# A helical minibinder against a Pseudidiomarina Zn-ribbon protein

The starting design was a 92-residue minibinder whose three helices lay against a largely hydrophobic, helical surface of a Zn-ribbon protein from Pseudidiomarina. All structures and outcomes here are computational predictions, not measurements made at the bench.

Target sequence: MAIIQCPSCNKRVSSRAEVCPYCDFQLAGRSPDELEQAQQRALQRRKEKLLGQSMLALLVAIGGFAYSFLEQPHPESWQAAVSYGAMALGLVWFIVNRVRILMVKRSR

Starting design: SFLDVVRYLLSLVEKAIDKFIKEIEPLSLEEQIKALEMMKSRLEMHANMLIGAIALLPPTEADKEVIRMFKELRDRLSKKLQEKIEEVKAQQ

Co-folded model of the target and the binder:
Amino acid sequence: MAIIQCPSCNKRVSSRAEVCPYCDFQLAGRSPDELEQAQQRALQRRKEKLLGQSMLALLVAIGGFAYSFLEQPHPESWQAAVSYGAMALGLVWFIVNRVRILMVKRSR
Amino acid sequence: SFLDVVRYLLSLVEKAIDKFIKEIEPLSLEEQIKALEMMKSRLEMHANMLIGAIALLPPTEADKEVIRMFKELRDRLSKKLQEKIEEVKAQQ
């Protein structure tokens, strides 16, 4: 008896369950190849979501970069803190999401 | 599209640098040189930080294009600022 991840919602379920108790995805009556294909599609959807979030994070970082030159803020002003903060947060968010994408690939 | 938004944001940076170059004209030559050198340093530092962060992990095709756009902007604007610095120094 094994614990598997539901290919639809990615929650842990028994390999003997006929239906996922969380999302009602039917697990019973499928071949191992069909379950693996469903899991691959779920992983791909998750990667695409994380990639989309990373692109948004990148736009935030680039916006912070541009804002720092548009306002030309004094180094100690709160405007400078906002521009550098946005750039830093966007870059951190971008890196975190790219690490998450790598972890999704490895958890396969 | 995503790349079009990036291009627009970078065009705003270029316009800001051009405005900056005009705004320092009333300053003394020494002050102009100091301001230009500071702006060149800021531009290079911030662009290099973004390029490095994007390249830190395996880049997508969109990431590669963004890196190329930042390198082109950095090189173009840094050259423009350096040429202005040398022009002002020649007036001393």

Binder helix 1 ran along the target from M55 to Q72. Helix 2 covered target F65 and F69 and reached across to Y84, M87 and L91. The following loop met target R98 and V99, while helix 3 supplied a salt bridge from D63 to target R98 and further packing around F65. Every mutation below was made in the binder, and each step was compared with the running best, initially the starting design.

## The surface around target I62 and F65

The first step, L9F in helix 1, left the predicted stability of the complex about the same. The leucine had rested on target I62, and the ring extended this to G63 and A66, whose small size leaves room for a bulky partner. Binder L10 lost target F65, however, which may have offset the gain.

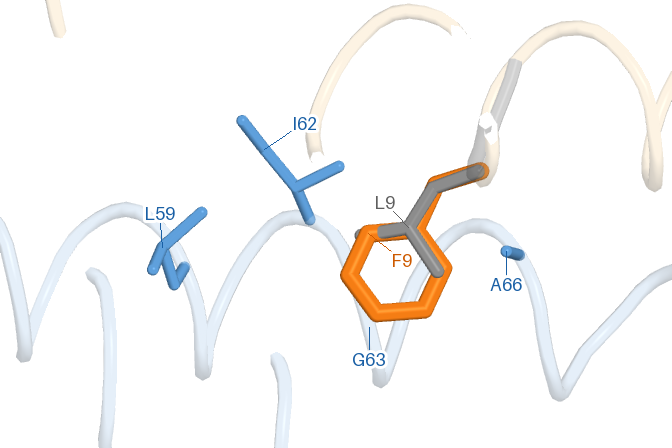
L9F beside target L59, I62, G63 and A66, with the old side chain in gray, the new one in orange and target residues in blue. Throughout, dashed lines are the polar contacts of just the one model drawn; a bond that most other predictions lack is treated as absent in the text.

D63E with F70L, both in helix 3, also made no appreciable predicted difference. The longer glutamate kept the salt bridge to target R98 and reached F94, and the backbone of binder P58 gained a hydrogen bond to R98. At position 70, the phenylalanine had lain against target I62 and F65, whereas leucine only grazed F65.

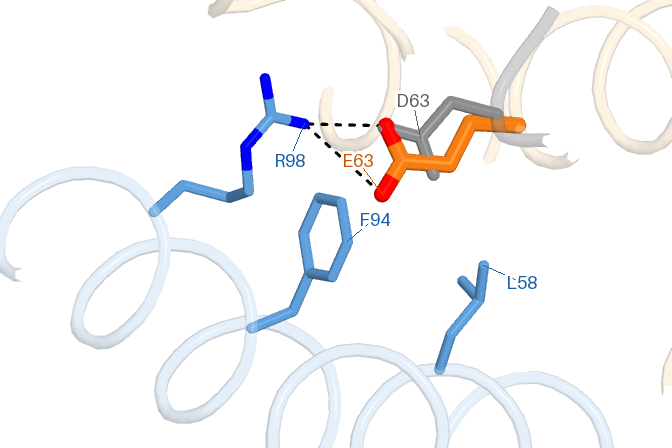
D63E with target L58, F94 and R98.

A47I and L56A, in helix 2, were predicted neither to stabilize nor to destabilize the complex. Isoleucine turned a glancing contact with target F65 into proper packing, while alanine gave up a marginal one with I95. Binder H46 and V66 gained contacts, but helix 1 lost some, including the backbone hydrogen bond from A16 to target Q72. The starting design remained the running best.

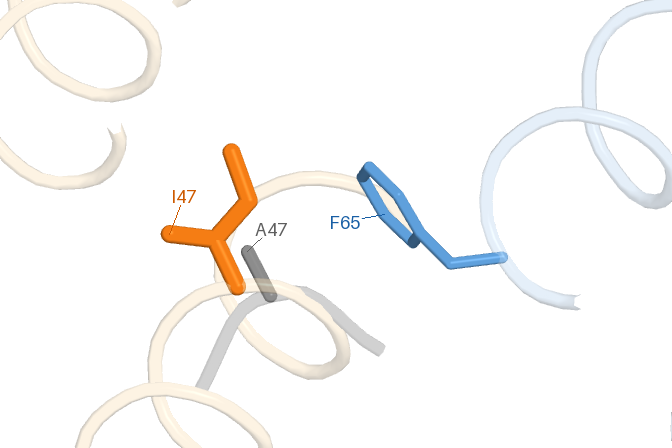
A47I next to target F65.

## Helix 2 and the loop beyond it

H46Q together with L57F was predicted to stabilize the complex. In helix 2, the histidine had sat against target F65, Y84 and M87. Glutamine let go of Y84, added F69 and hydrogen-bonded to S68, its flexible chain lying along the hydrophobic surface while its amide found a polar partner. In the loop, leucine had touched target R98 and V99, and phenylalanine spread onto I95 and L102 as well. Binder V66 gained target L58, and A53 lost L91. Either mutation could account for the improvement, and both were carried forward.

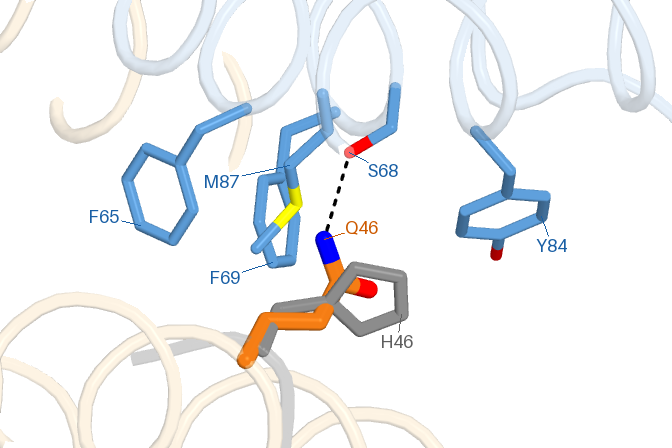
H46Q among target F65, S68, F69, Y84 and M87.

The next step combined L10V and L50I, and the prediction was again a more stable complex. In helix 1, valine no longer reached target F65 as the leucine had. In helix 2, isoleucine kept target F65 and M87 but exchanged L91 for I62, and binder F57 gained F94. The smaller and reshaped side chains may have let the helices seat better, although their separate effects are unknown. This became the running best.

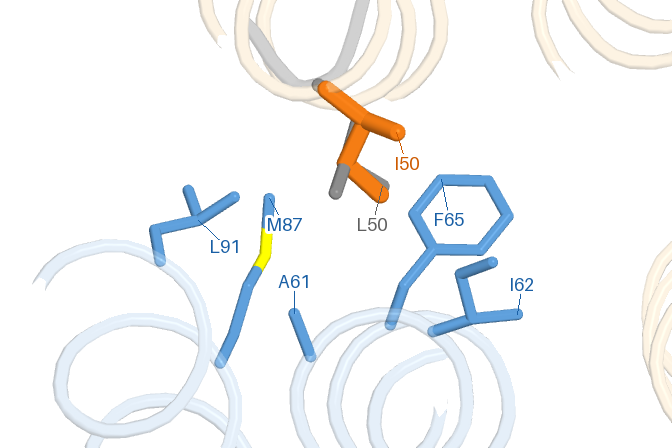
L50I with target A61, I62, F65, M87 and L91.

## Around target F69 and its neighbors

F20I in helix 1, paired with L73A in helix 3, left predicted stability essentially unchanged. Isoleucine leaned on target Q72 as the ring had, suggesting that this edge needed no aromatic group. Alanine lost the leucine's contact with target F65, but binder L43 picked up that ring, perhaps compensating, while Q46 lost F69.

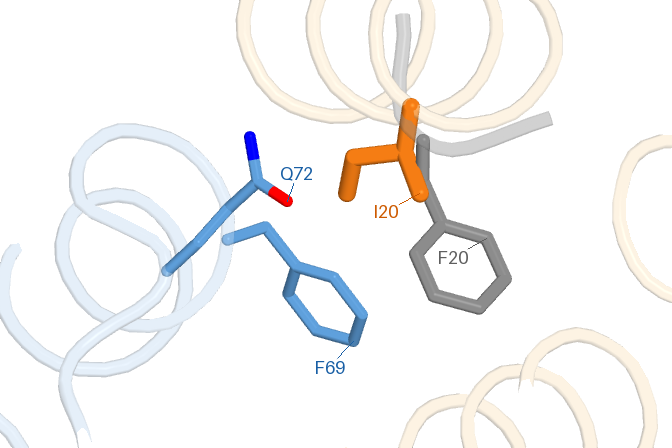
F20I near target F69 and Q72.

L43M was likewise neutral in the prediction. Both side chains lay against target F69 from helix 2, as one might expect of flexible hydrophobic residues of similar size.

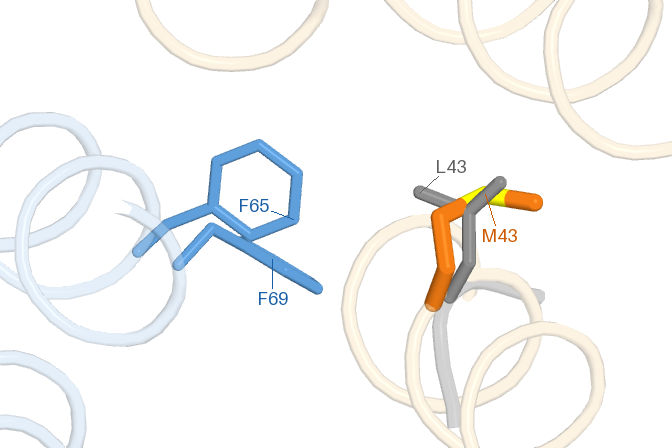
L43M beside target F65 and F69.

Nor did R42K, also in helix 2, shift the predicted stability. Arginine had rested on target F69 and hydrogen-bonded to Y84 and to both the backbone and side chain of S68. Lysine kept the backbone bond and packed against S68 and F69. A long chain with a positive tip apparently sufficed without the full hydrogen-bond network.

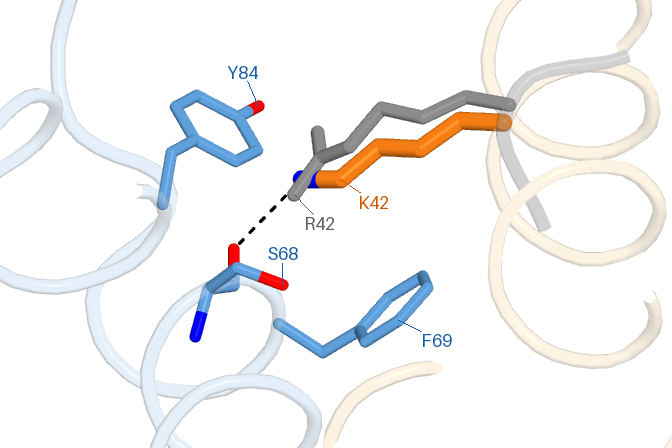
R42K with target S68, F69 and Y84.

## Helix 3 and the edges of the interface

F70L, now on its own, had no clear effect on the modelled complex's stability. Leucine again gave up target I62 and only brushed F65, while binder L43 gained F65 and L9 gained G63. The binder seemed able to absorb the loss of this ring.

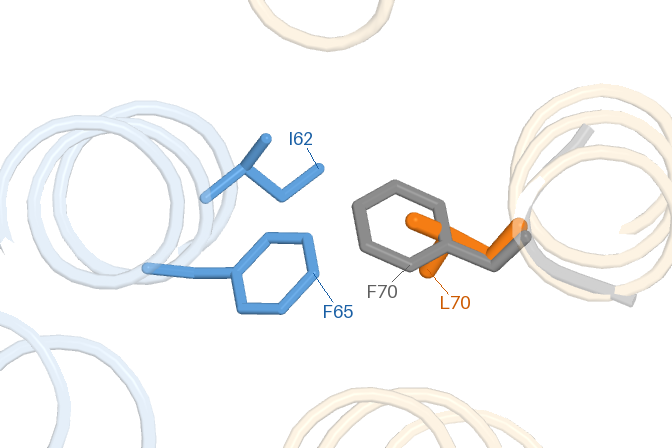
F70L opposite target I62 and F65.

R42V combined with F70V was predicted to destabilize the complex severely. Valine at 42 still touched target F69 but could make none of the arginine's side-chain hydrogen bonds, and valine at 70 had no lasting contact with the target. Binder L9 and L43 made the same gains as in the previous step, but L12 lost target L70 and F57 lost F94. Lysine at 42 and leucine at 70 had each been tolerated, so the cause may have been the missing polar tip, the deeper cut at 70, or both. The pair was discarded.

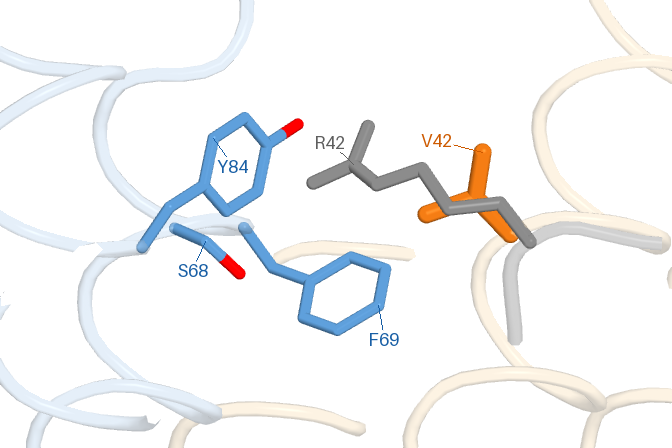
R42V with target S68, F69 and Y84.

For T60D with F70L, the prediction was a plain destabilization. The loop threonine had packed against target L51, whereas aspartate left it and only skimmed R98. Leucine at 70 behaved as before, binder L43 and I50 gained contacts, and F57 again lost target F94. Since F70L alone had been neutral in the same background, T60D was the likely cause, at least in this pairing. A charged carboxylate is a poor partner for leucine, and it formed no salt bridge in return. The running best stood.

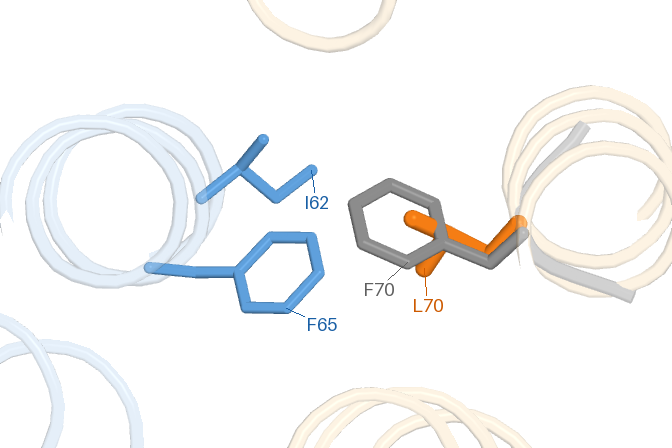
F70L alongside target I62 and F65.

## Along helix 1

V5P was predicted to stabilize the complex and became the running best. Valine had packed against target L59, which proline hardly reached. Elsewhere, binder L9 gained target G63 and M39 gained Q72, while L12 lost L70. These contacts do not readily explain the improvement. Proline is most easily accommodated near the start of a helix, and it may have subtly changed how helix 1 lay on the target.

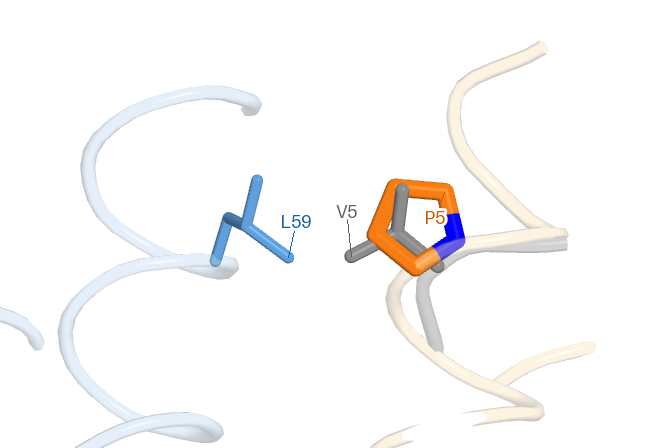
V5P beside target L59.

L3F in helix 1 and Q82E in helix 3 brought no real change in predicted stability. Neither position engaged the target consistently before or after, and binder F2 lost target L58 without evident cost.

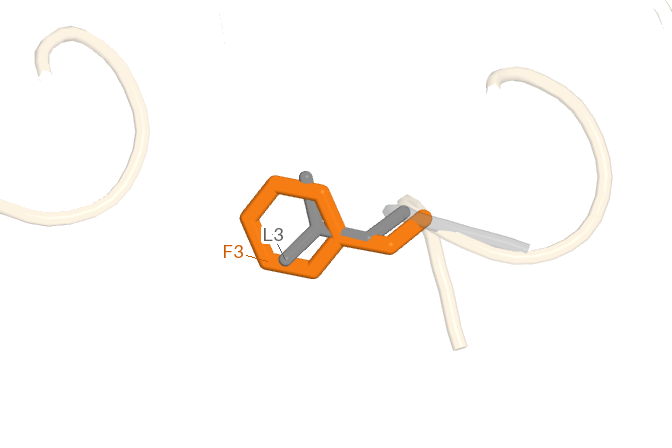
L3F, with no target residue close enough to be drawn.

With L9F and V13S, predicted stability again stayed level. Leucine at 9 had covered target I62, G63 and A66, but the ring moved along to F65, A66, F69 and L70. This took in the patch of F65, A66 and F69 that binder V13 had held, while the serine only skirted F69 and L70. The large residue seemed to fill in for the small one. Binder L12, M49 and L77 gained contacts, whereas R42 and Q46 lost target F69, and Q46 its hydrogen bond to S68.

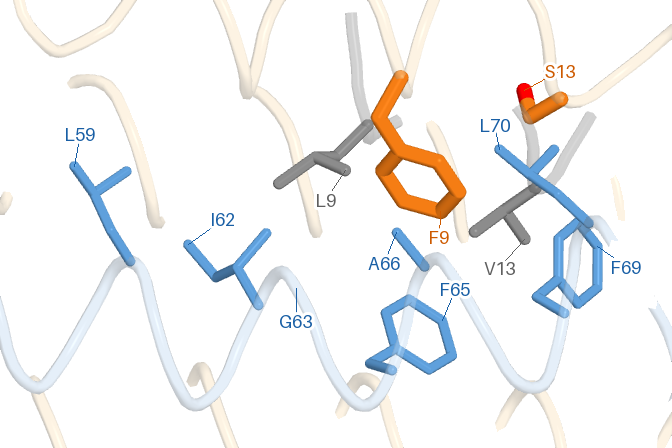
L9F and V13S with target L59, I62, G63, F65, A66, F69 and L70.

F2V was predicted to leave the complex about as stable as before. Phenylalanine had spanned target M55, L58 and L59, and valine kept M55 and L59, so a smaller hydrophobic residue appeared adequate at this end.

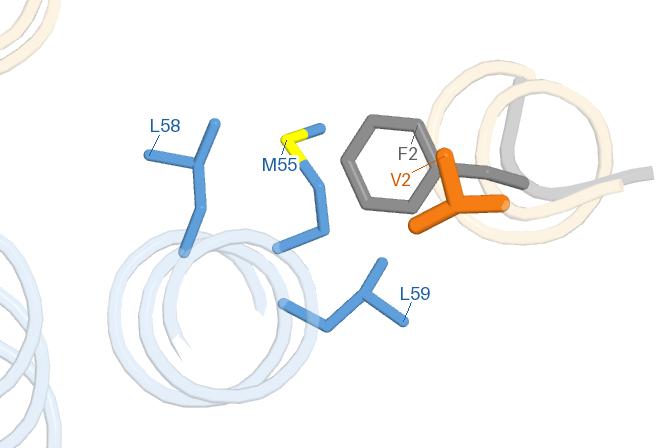
F2V against target M55, L58 and L59.

V13I with F70L produced no meaningful predicted change either. Isoleucine held target F65 and A66 but lost the valine's contact with F69, and leucine at 70 once more just grazed F65. Binder L43 and A47 closed in on that ring, while F2 lost target L58 and M39 lost Q72. Neither mutation was kept.

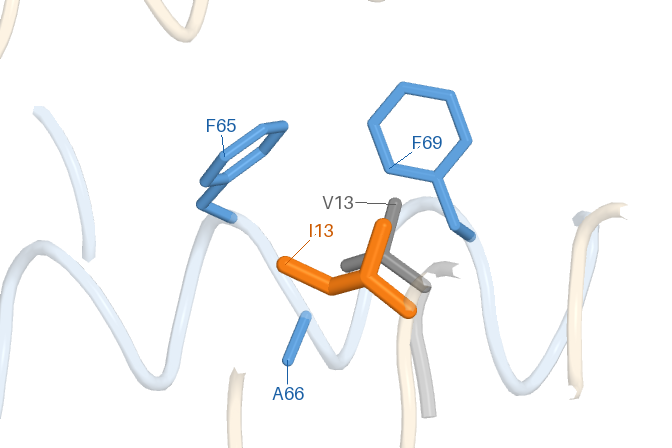
V13I with target F65, A66 and F69.

## The resulting interface

The best design overall carried V5P, L10V, H46Q, L50I and L57F. It was predicted to form a far more stable complex than the starting design, with a confidently modelled interface.

Final design: SFLDPVRYLVSLVEKAIDKFIKEIEPLSLEEQIKALEMMKSRLEMQANMIIGAIALFPPTEADKEVIRMFKELRDRLSKKLQEKIEEVKAQQ

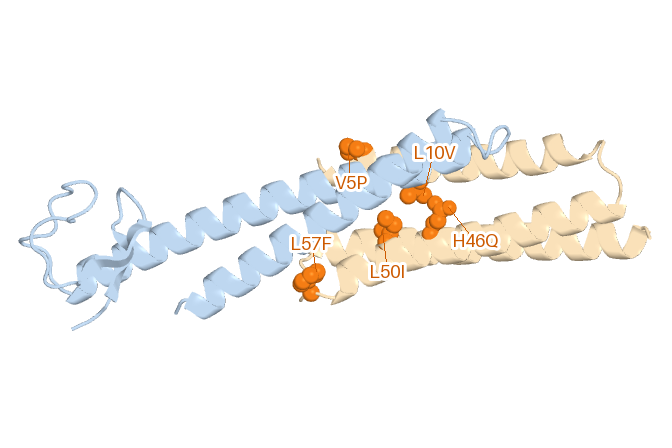
The whole final complex, with the target in pale blue, the binder in pale orange and the side chains that differ from the start as orange spheres.

The predictions favored hydrophobic cover over target I62, F65, A66 and F69, supplied chiefly by binder V6, L9, V13, I17, L43, F70 and L73. Several of these tolerated substitution, and added bulk there brought no gain. A second patch, target F94, I95, R98, V99 and L102, suited an aromatic residue at loop position 57. The favored design also had glutamine at 46 bonding to target S68, isoleucine at 50 against M87 and valine at 10, although these and F57 all arrived in pairs. Only proline at 5 improved the prediction on its own.

At the polar margins, the models accepted arginine or lysine at 42, near target S68 and Y84, and aspartate or glutamate at 63, opposite target R98. They argued against shortening both 42 and 70 to valine, and against aspartate at 60 in place of the threonine that had met target L51, at least alongside F70L.